User: How can a nanobody grip a helix and a neighbouring strand where glutamates, comfortable in water, sit among a few nonpolar side chains? The target is a DUF2703 domain-containing protein from a Deltaproteobacteria bacterium.

Target: MRKILVEYLRLEKEGNTCSRCASSEDVVKRVVREFSEENPGVEIELKEIPLDEKRIGESNTLRINGKDIKEILKTGEEIKTLCVSGCDMIGGTMYCNSFVYKGKVVDSLPEEMLREALRLVIDKA

Starting nanobody: QVQLQESGGGSVQPGGSLTLSCAASGYDFIILKMGWFRQAPGKENEGVAAINIEDGRTTYADSVKGRFTISRDNAKDTVYLRMNSLKPEDTAIYYCASHAYRPRTGRYPWYWGQGTQVTVSS

Advisor: It must compensate for the water it displaces. The starting model sets CDR3 against the target's helix (V32, R33, S36, E37), loop residue P40 and strand (E43 to L46). Numbering is sequential along each chain, without an antibody scheme. Every structure and outcome here is computed rather than measured.

User: What does H99N+R107M do in the binder?

Advisor: Binder H99 touches target R33 and hydrogen-bonds to S36 and the E37 backbone; binder R107 forms salt bridges with E43 and E45, near like-charged K3. The calculation disfavors this variant. N99 keeps the S36 bond and M107 touches both glutamates, but their salt bridges vanish, as does binder K33's with E37. Lost charge pairing may contribute.

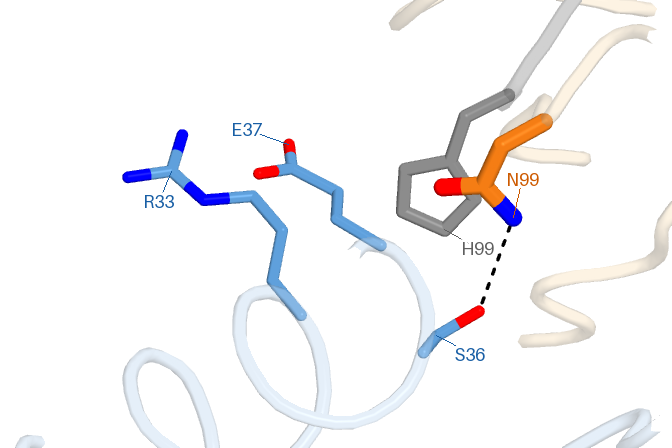
H99N beside target R33, S36 and E37, with the old side chain gray, the new orange and the target blue. Throughout, dashed lines are the polar contacts of just the one model drawn; the text follows the consensus of the predictions, so the two can differ.

User: And L32T, where the binder's leucine rests on target R33?

Advisor: The prediction is essentially unchanged. Threonine keeps that contact and hydrogen-bonds to target E37, while binder K33 loses its salt bridge there, possibly an even trade.

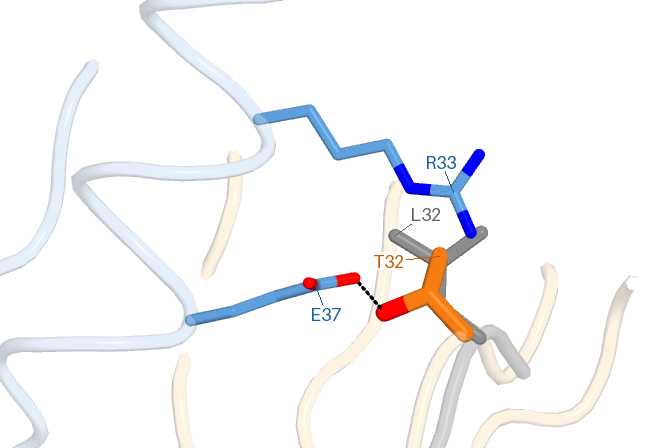
L32T with target R33 and E37.

User: What about Y108W?

Advisor: Binder Y108 lies against target V32, R33 and S36, with backbone hydrogen bonds to S36 and I44. Tryptophan is disfavored. It keeps the I44 bond and reaches target L46 but leaves S36, suggesting that the larger ring fits differently.

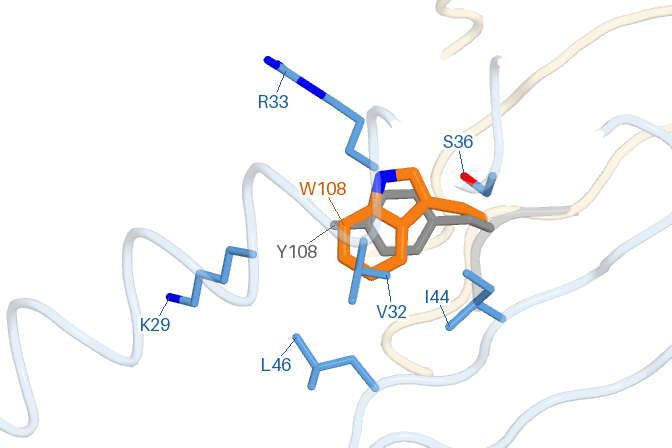
Y108W among target V32, R33, S36, I44 and L46.

User: How does N52K+G106N fare?

Advisor: Binder N52 has no stable contact, and G106 pairs its backbone with target L46. The calculation favors this variant, which becomes the running best. K52 forms a salt bridge with target E37, while N106 keeps the pairing and adds packing and a hydrogen bond at L46. Binder W112 also meets target P40. Either substitution could be responsible.

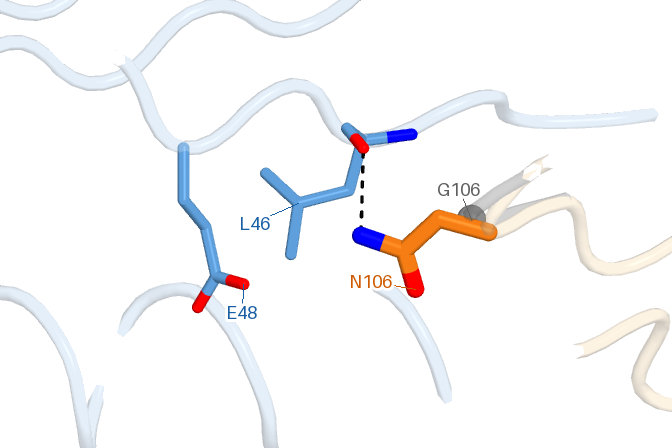
G106N near target L46 and E48.

User: From there, what about R107E+W110L?

Advisor: Binder R107 pairs with target E43 and E45; W110 covers target E37 and P40 and bonds to the S36 backbone. The pair is strongly disfavored, and no reliable pose emerges. Placing an acid among acids and removing an aromatic ring are both plausible costs.

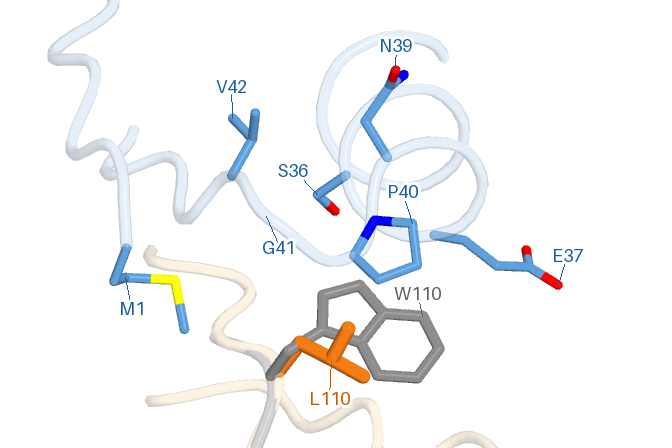
W110L overlaid on the earlier pose, near target S36, E37 and P40.

User: And N106V+Y108S?

Advisor: Binder N106 bonds to target L46, while Y108 touches V32 and R33 and pairs with I44. The calculation heavily disfavors the combination and cannot place it confidently. Valine lacks the amide and serine the ring, so either could undermine this stretch.

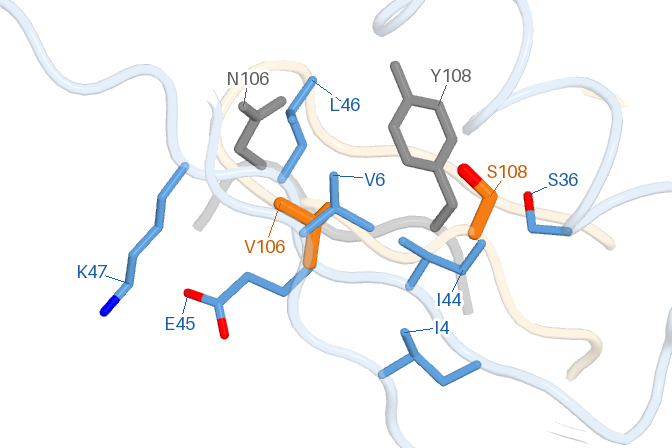
N106V+Y108S overlaid on the earlier pose, near target S36, I44 and L46.

User: What if Y108M alone replaces that ring against target V32 and R33?

Advisor: It is strongly disfavored. Methionine still touches both, keeps the I44 pairing and adds a backbone bond to S36, so the contacts do not explain the result. A rigid, flat side chain may matter.

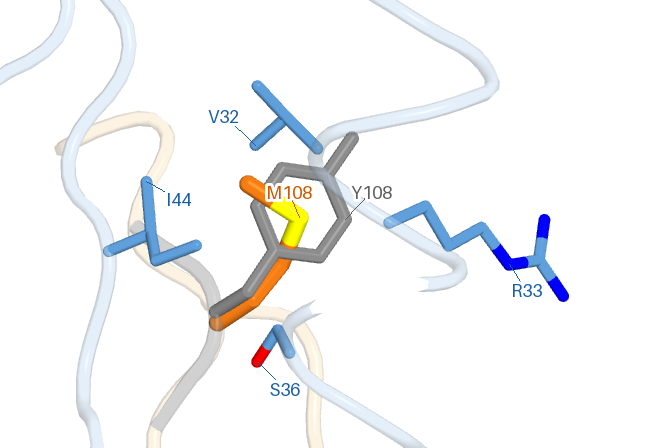
Y108M with target V32, R33, S36 and I44.

User: What happens with P109N+W110R?

Advisor: Binder P109 leans on target E43, and W110 on E37 and P40. This variant is disfavored by a wide margin, with no dependable pose. Losing proline's rigidity or tryptophan's surface may outweigh any attraction between arginine and the acids.

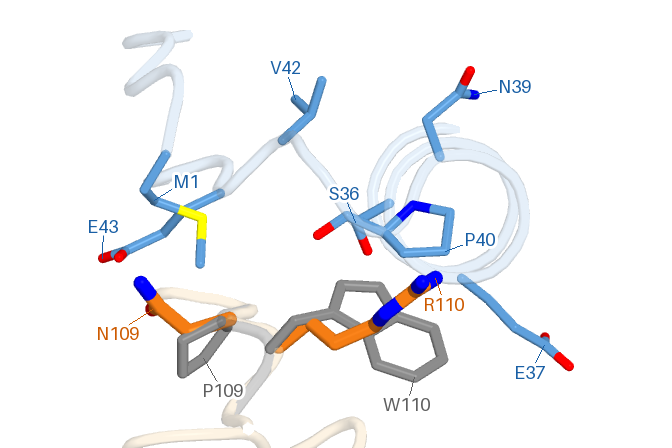
P109N+W110R overlaid on the earlier pose, near target E37, P40 and E43.

User: And H99L+W110E, where both original binder residues bond to target S36 and touch E37?

Advisor: The calculation strongly disfavors it and leaves its placement uncertain. Leucine's side chain cannot hydrogen-bond, and glutamate might repel E37, but the effects are not separated.

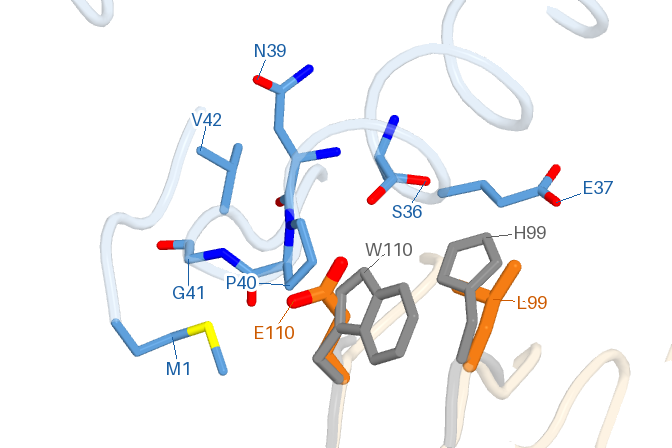
H99L+W110E overlaid on the earlier pose, near target S36, E37 and P40.

User: How about P109R, at the binder proline touching target E43?

Advisor: This substitution is favored and joins N52K+G106N in the running best. R109 still rests on E43, and binder W110 gains a bond to the target's E37 backbone. Binder K52 loses its salt bridge to E37, while R107 loses its bridge to E43 and its proximity to target K3. Positive charge may suit the acidic strand, though these mixed changes offer no clear explanation.

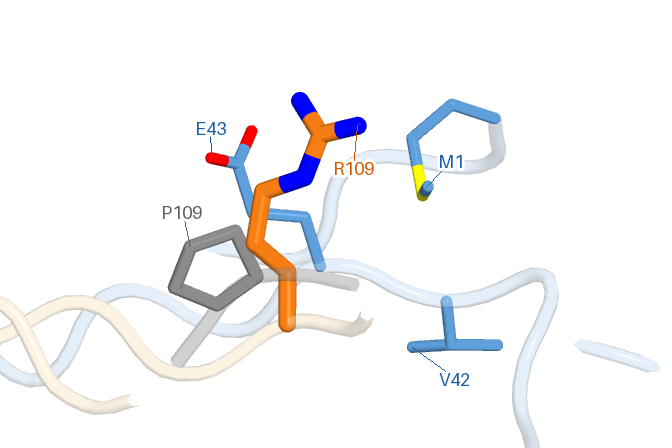
P109R beside target M1, V42 and E43.

User: What does K33R+W110H do?

Advisor: Binder K33 forms a salt bridge with target E37; W110 covers E37 and P40 and bonds to the S36 and E37 backbones. The variant is disfavored. The new arginine keeps the bridge, and H110 keeps all but the E37 hydrogen bond. Its smaller ring may cover less, although neither substitution is isolated.

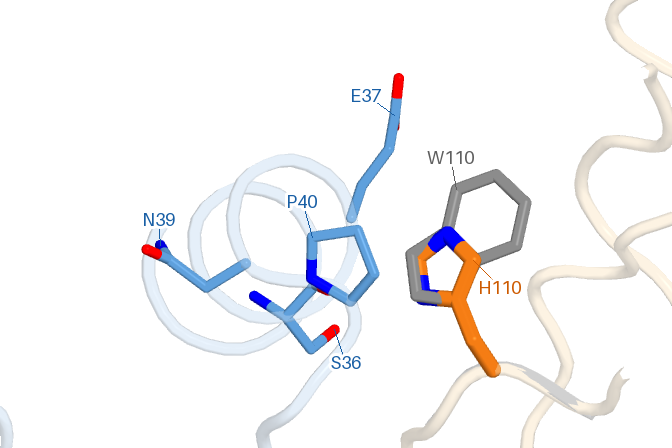
W110H with target S36, E37, N39 and P40.

User: And W110Y, replacing the same tryptophan over target E37 and P40?

Advisor: The calculation has no clear preference, so tryptophan stays. Tyrosine loses the S36 bond but retains the packing and the E37 backbone bond, apparently an adequate replacement.

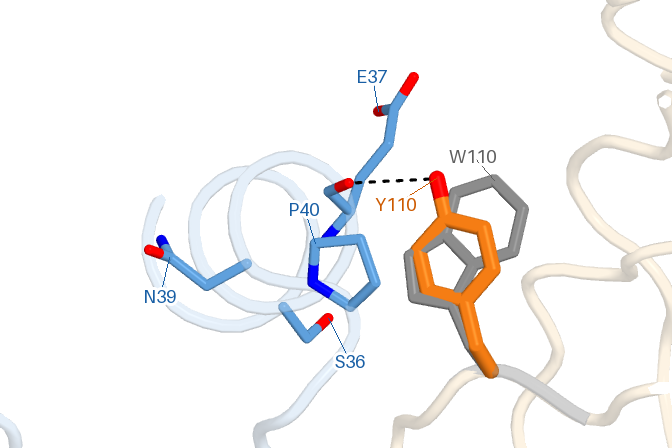
W110Y with target S36, E37, N39 and P40.

User: What about F29D+W110Y?

Advisor: Binder F29 makes no lasting target contact, and W110 sits over E37 and P40. The pair is favored and carries forward into the running best. Y110 behaves as before. Binder K52 regains its E37 bridge, Y108 touches S36, and R107 gains packing on E43 while losing its E45 bridge. Since W110Y alone is neutral, F29D appears to help, at least alongside tyrosine. D29 has no steady contact either, so its effect is presumably indirect.

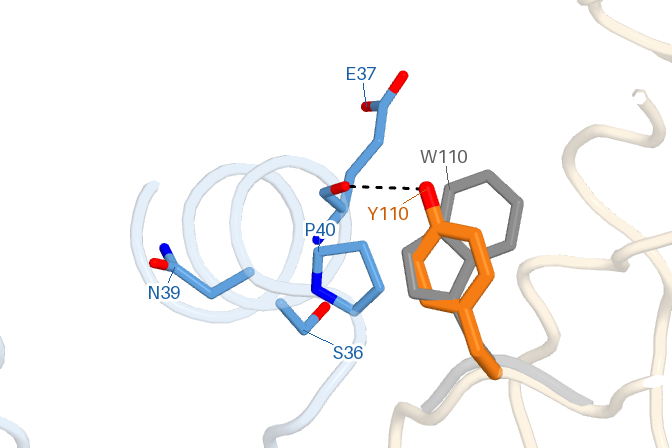
W110Y from this pair, beside target S36, E37 and P40.

User: How does Y108F compare, given the binder tyrosine's contacts with target V32, R33, S36 and I44?

Advisor: It comes out about level, and tyrosine stays. Phenylalanine loses only the S36 contact, suggesting that the ring matters more than the hydroxyl.

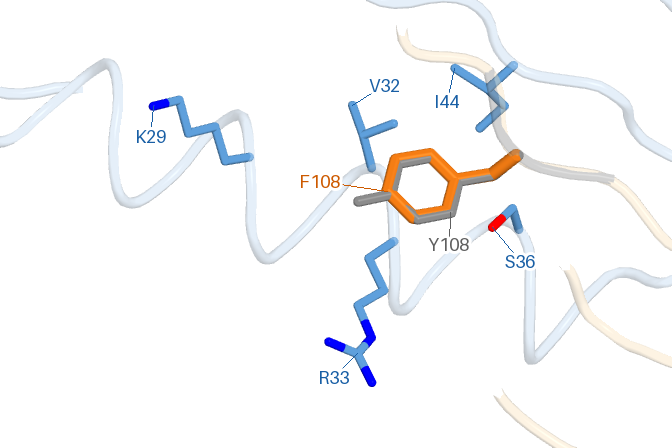
Y108F among target V32, R33, S36 and I44.

User: And Y110D?

Advisor: Binder Y110 covers target E37 and P40 and bonds to the E37 backbone. Aspartate is strongly disfavored, leaving no trustworthy pose. It probably covers the proline poorly while bringing negative charge near E37.

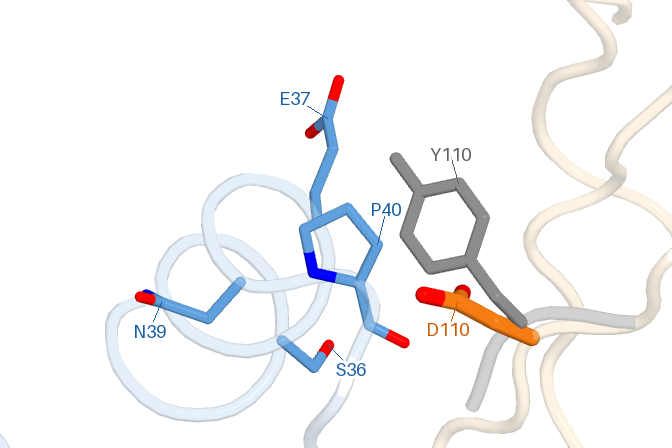
Y110D overlaid on the earlier pose, near target E37 and P40.

User: What comes of L32R+Y108H?

Advisor: Binder L32 and Y108 both touch target R33, and Y108 also meets V32, S36 and I44. The calculation sharply disfavors the pair and settles on no reliable arrangement. Arginine could repel R33, and histidine may be too polar beside V32.

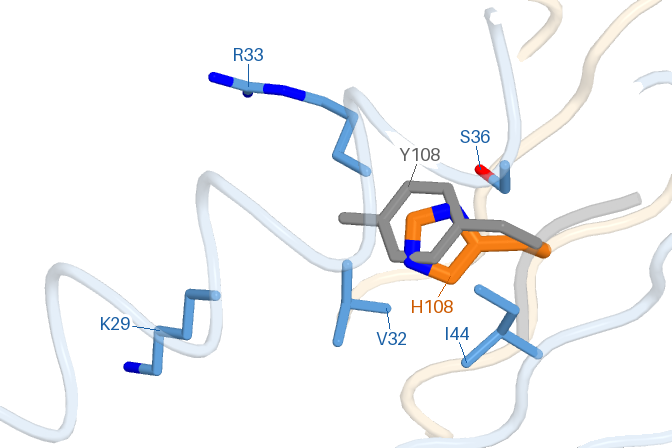
Y108H overlaid on the earlier pose, near target V32, R33 and S36.

User: What about H99Q?

Advisor: Binder H99 nestles against target S36 and E37, hydrogen-bonding to both. Glutamine is heavily disfavored, and its contacts cannot be assigned confidently. Since it too can hydrogen-bond, histidine's shape probably matters.

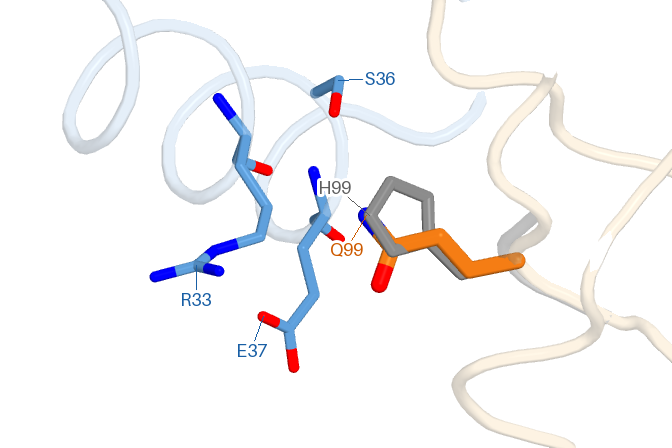
H99Q overlaid on the earlier pose, near target R33, S36 and E37.

User: And H99Y+N106W?

Advisor: Binder H99 bonds to target S36 and E37, and N106 to L46. This variant is strongly disfavored, with no convincing pose. Either larger side chain might crowd the interface or disrupt those bonds.

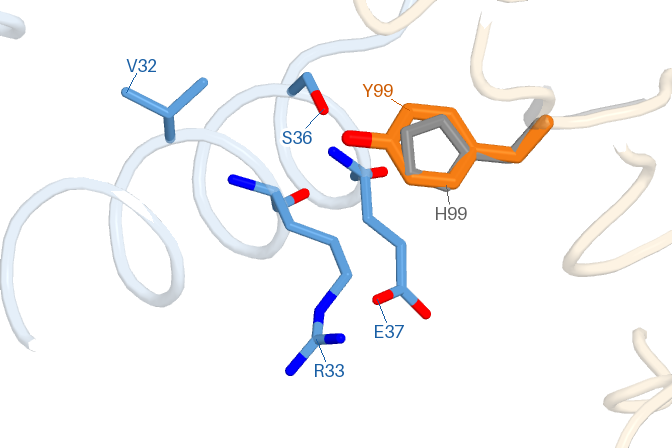
H99Y overlaid on the earlier pose, near target V32, R33, S36 and E37.

User: Which design is best overall?

Advisor: The one carrying F29D+N52K+G106N+P109R+W110Y, which the calculation greatly favors over the start. Its interface is confidently predicted and includes a salt bridge from binder R109 to target E43.

Final nanobody: QVQLQESGGGSVQPGGSLTLSCAASGYDDIILKMGWFRQAPGKENEGVAAIKIEDGRTTYADSVKGRFTISRDNAKDTVYLRMNSLKPEDTAIYYCASHAYRPRTNRYRYYWGQGTQVTVSS

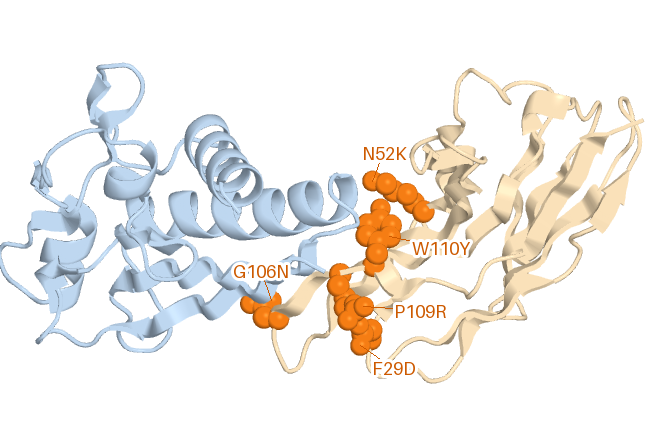
The final complex, with the target pale blue, the binder pale orange and the substituted side chains as orange spheres.

User: What does this target want from a binder?

Advisor: The predictions favor a CDR3 that pairs its backbone with target I44 and L46 while covering the helix with rings. That means histidine at binder position 99 against S36 and E37, tyrosine or phenylalanine at 108 against V32 and R33, and tyrosine or tryptophan at 110 over E37 and P40.

Around these, the favored designs place positive side chains near the target's glutamates: binder K33 and K52 by E37, and R107 and R109 by E43. Binder N106 adds a hydrogen bond to L46, though it is favored only as a pair with K52, and D29 seems to help indirectly.

The predictions argue against methionine or tryptophan at 108 and aspartate at 110. Every variant that replaces H99 or removes the ring at 108 or 110 is disfavored, although many carry a second substitution that could share the blame.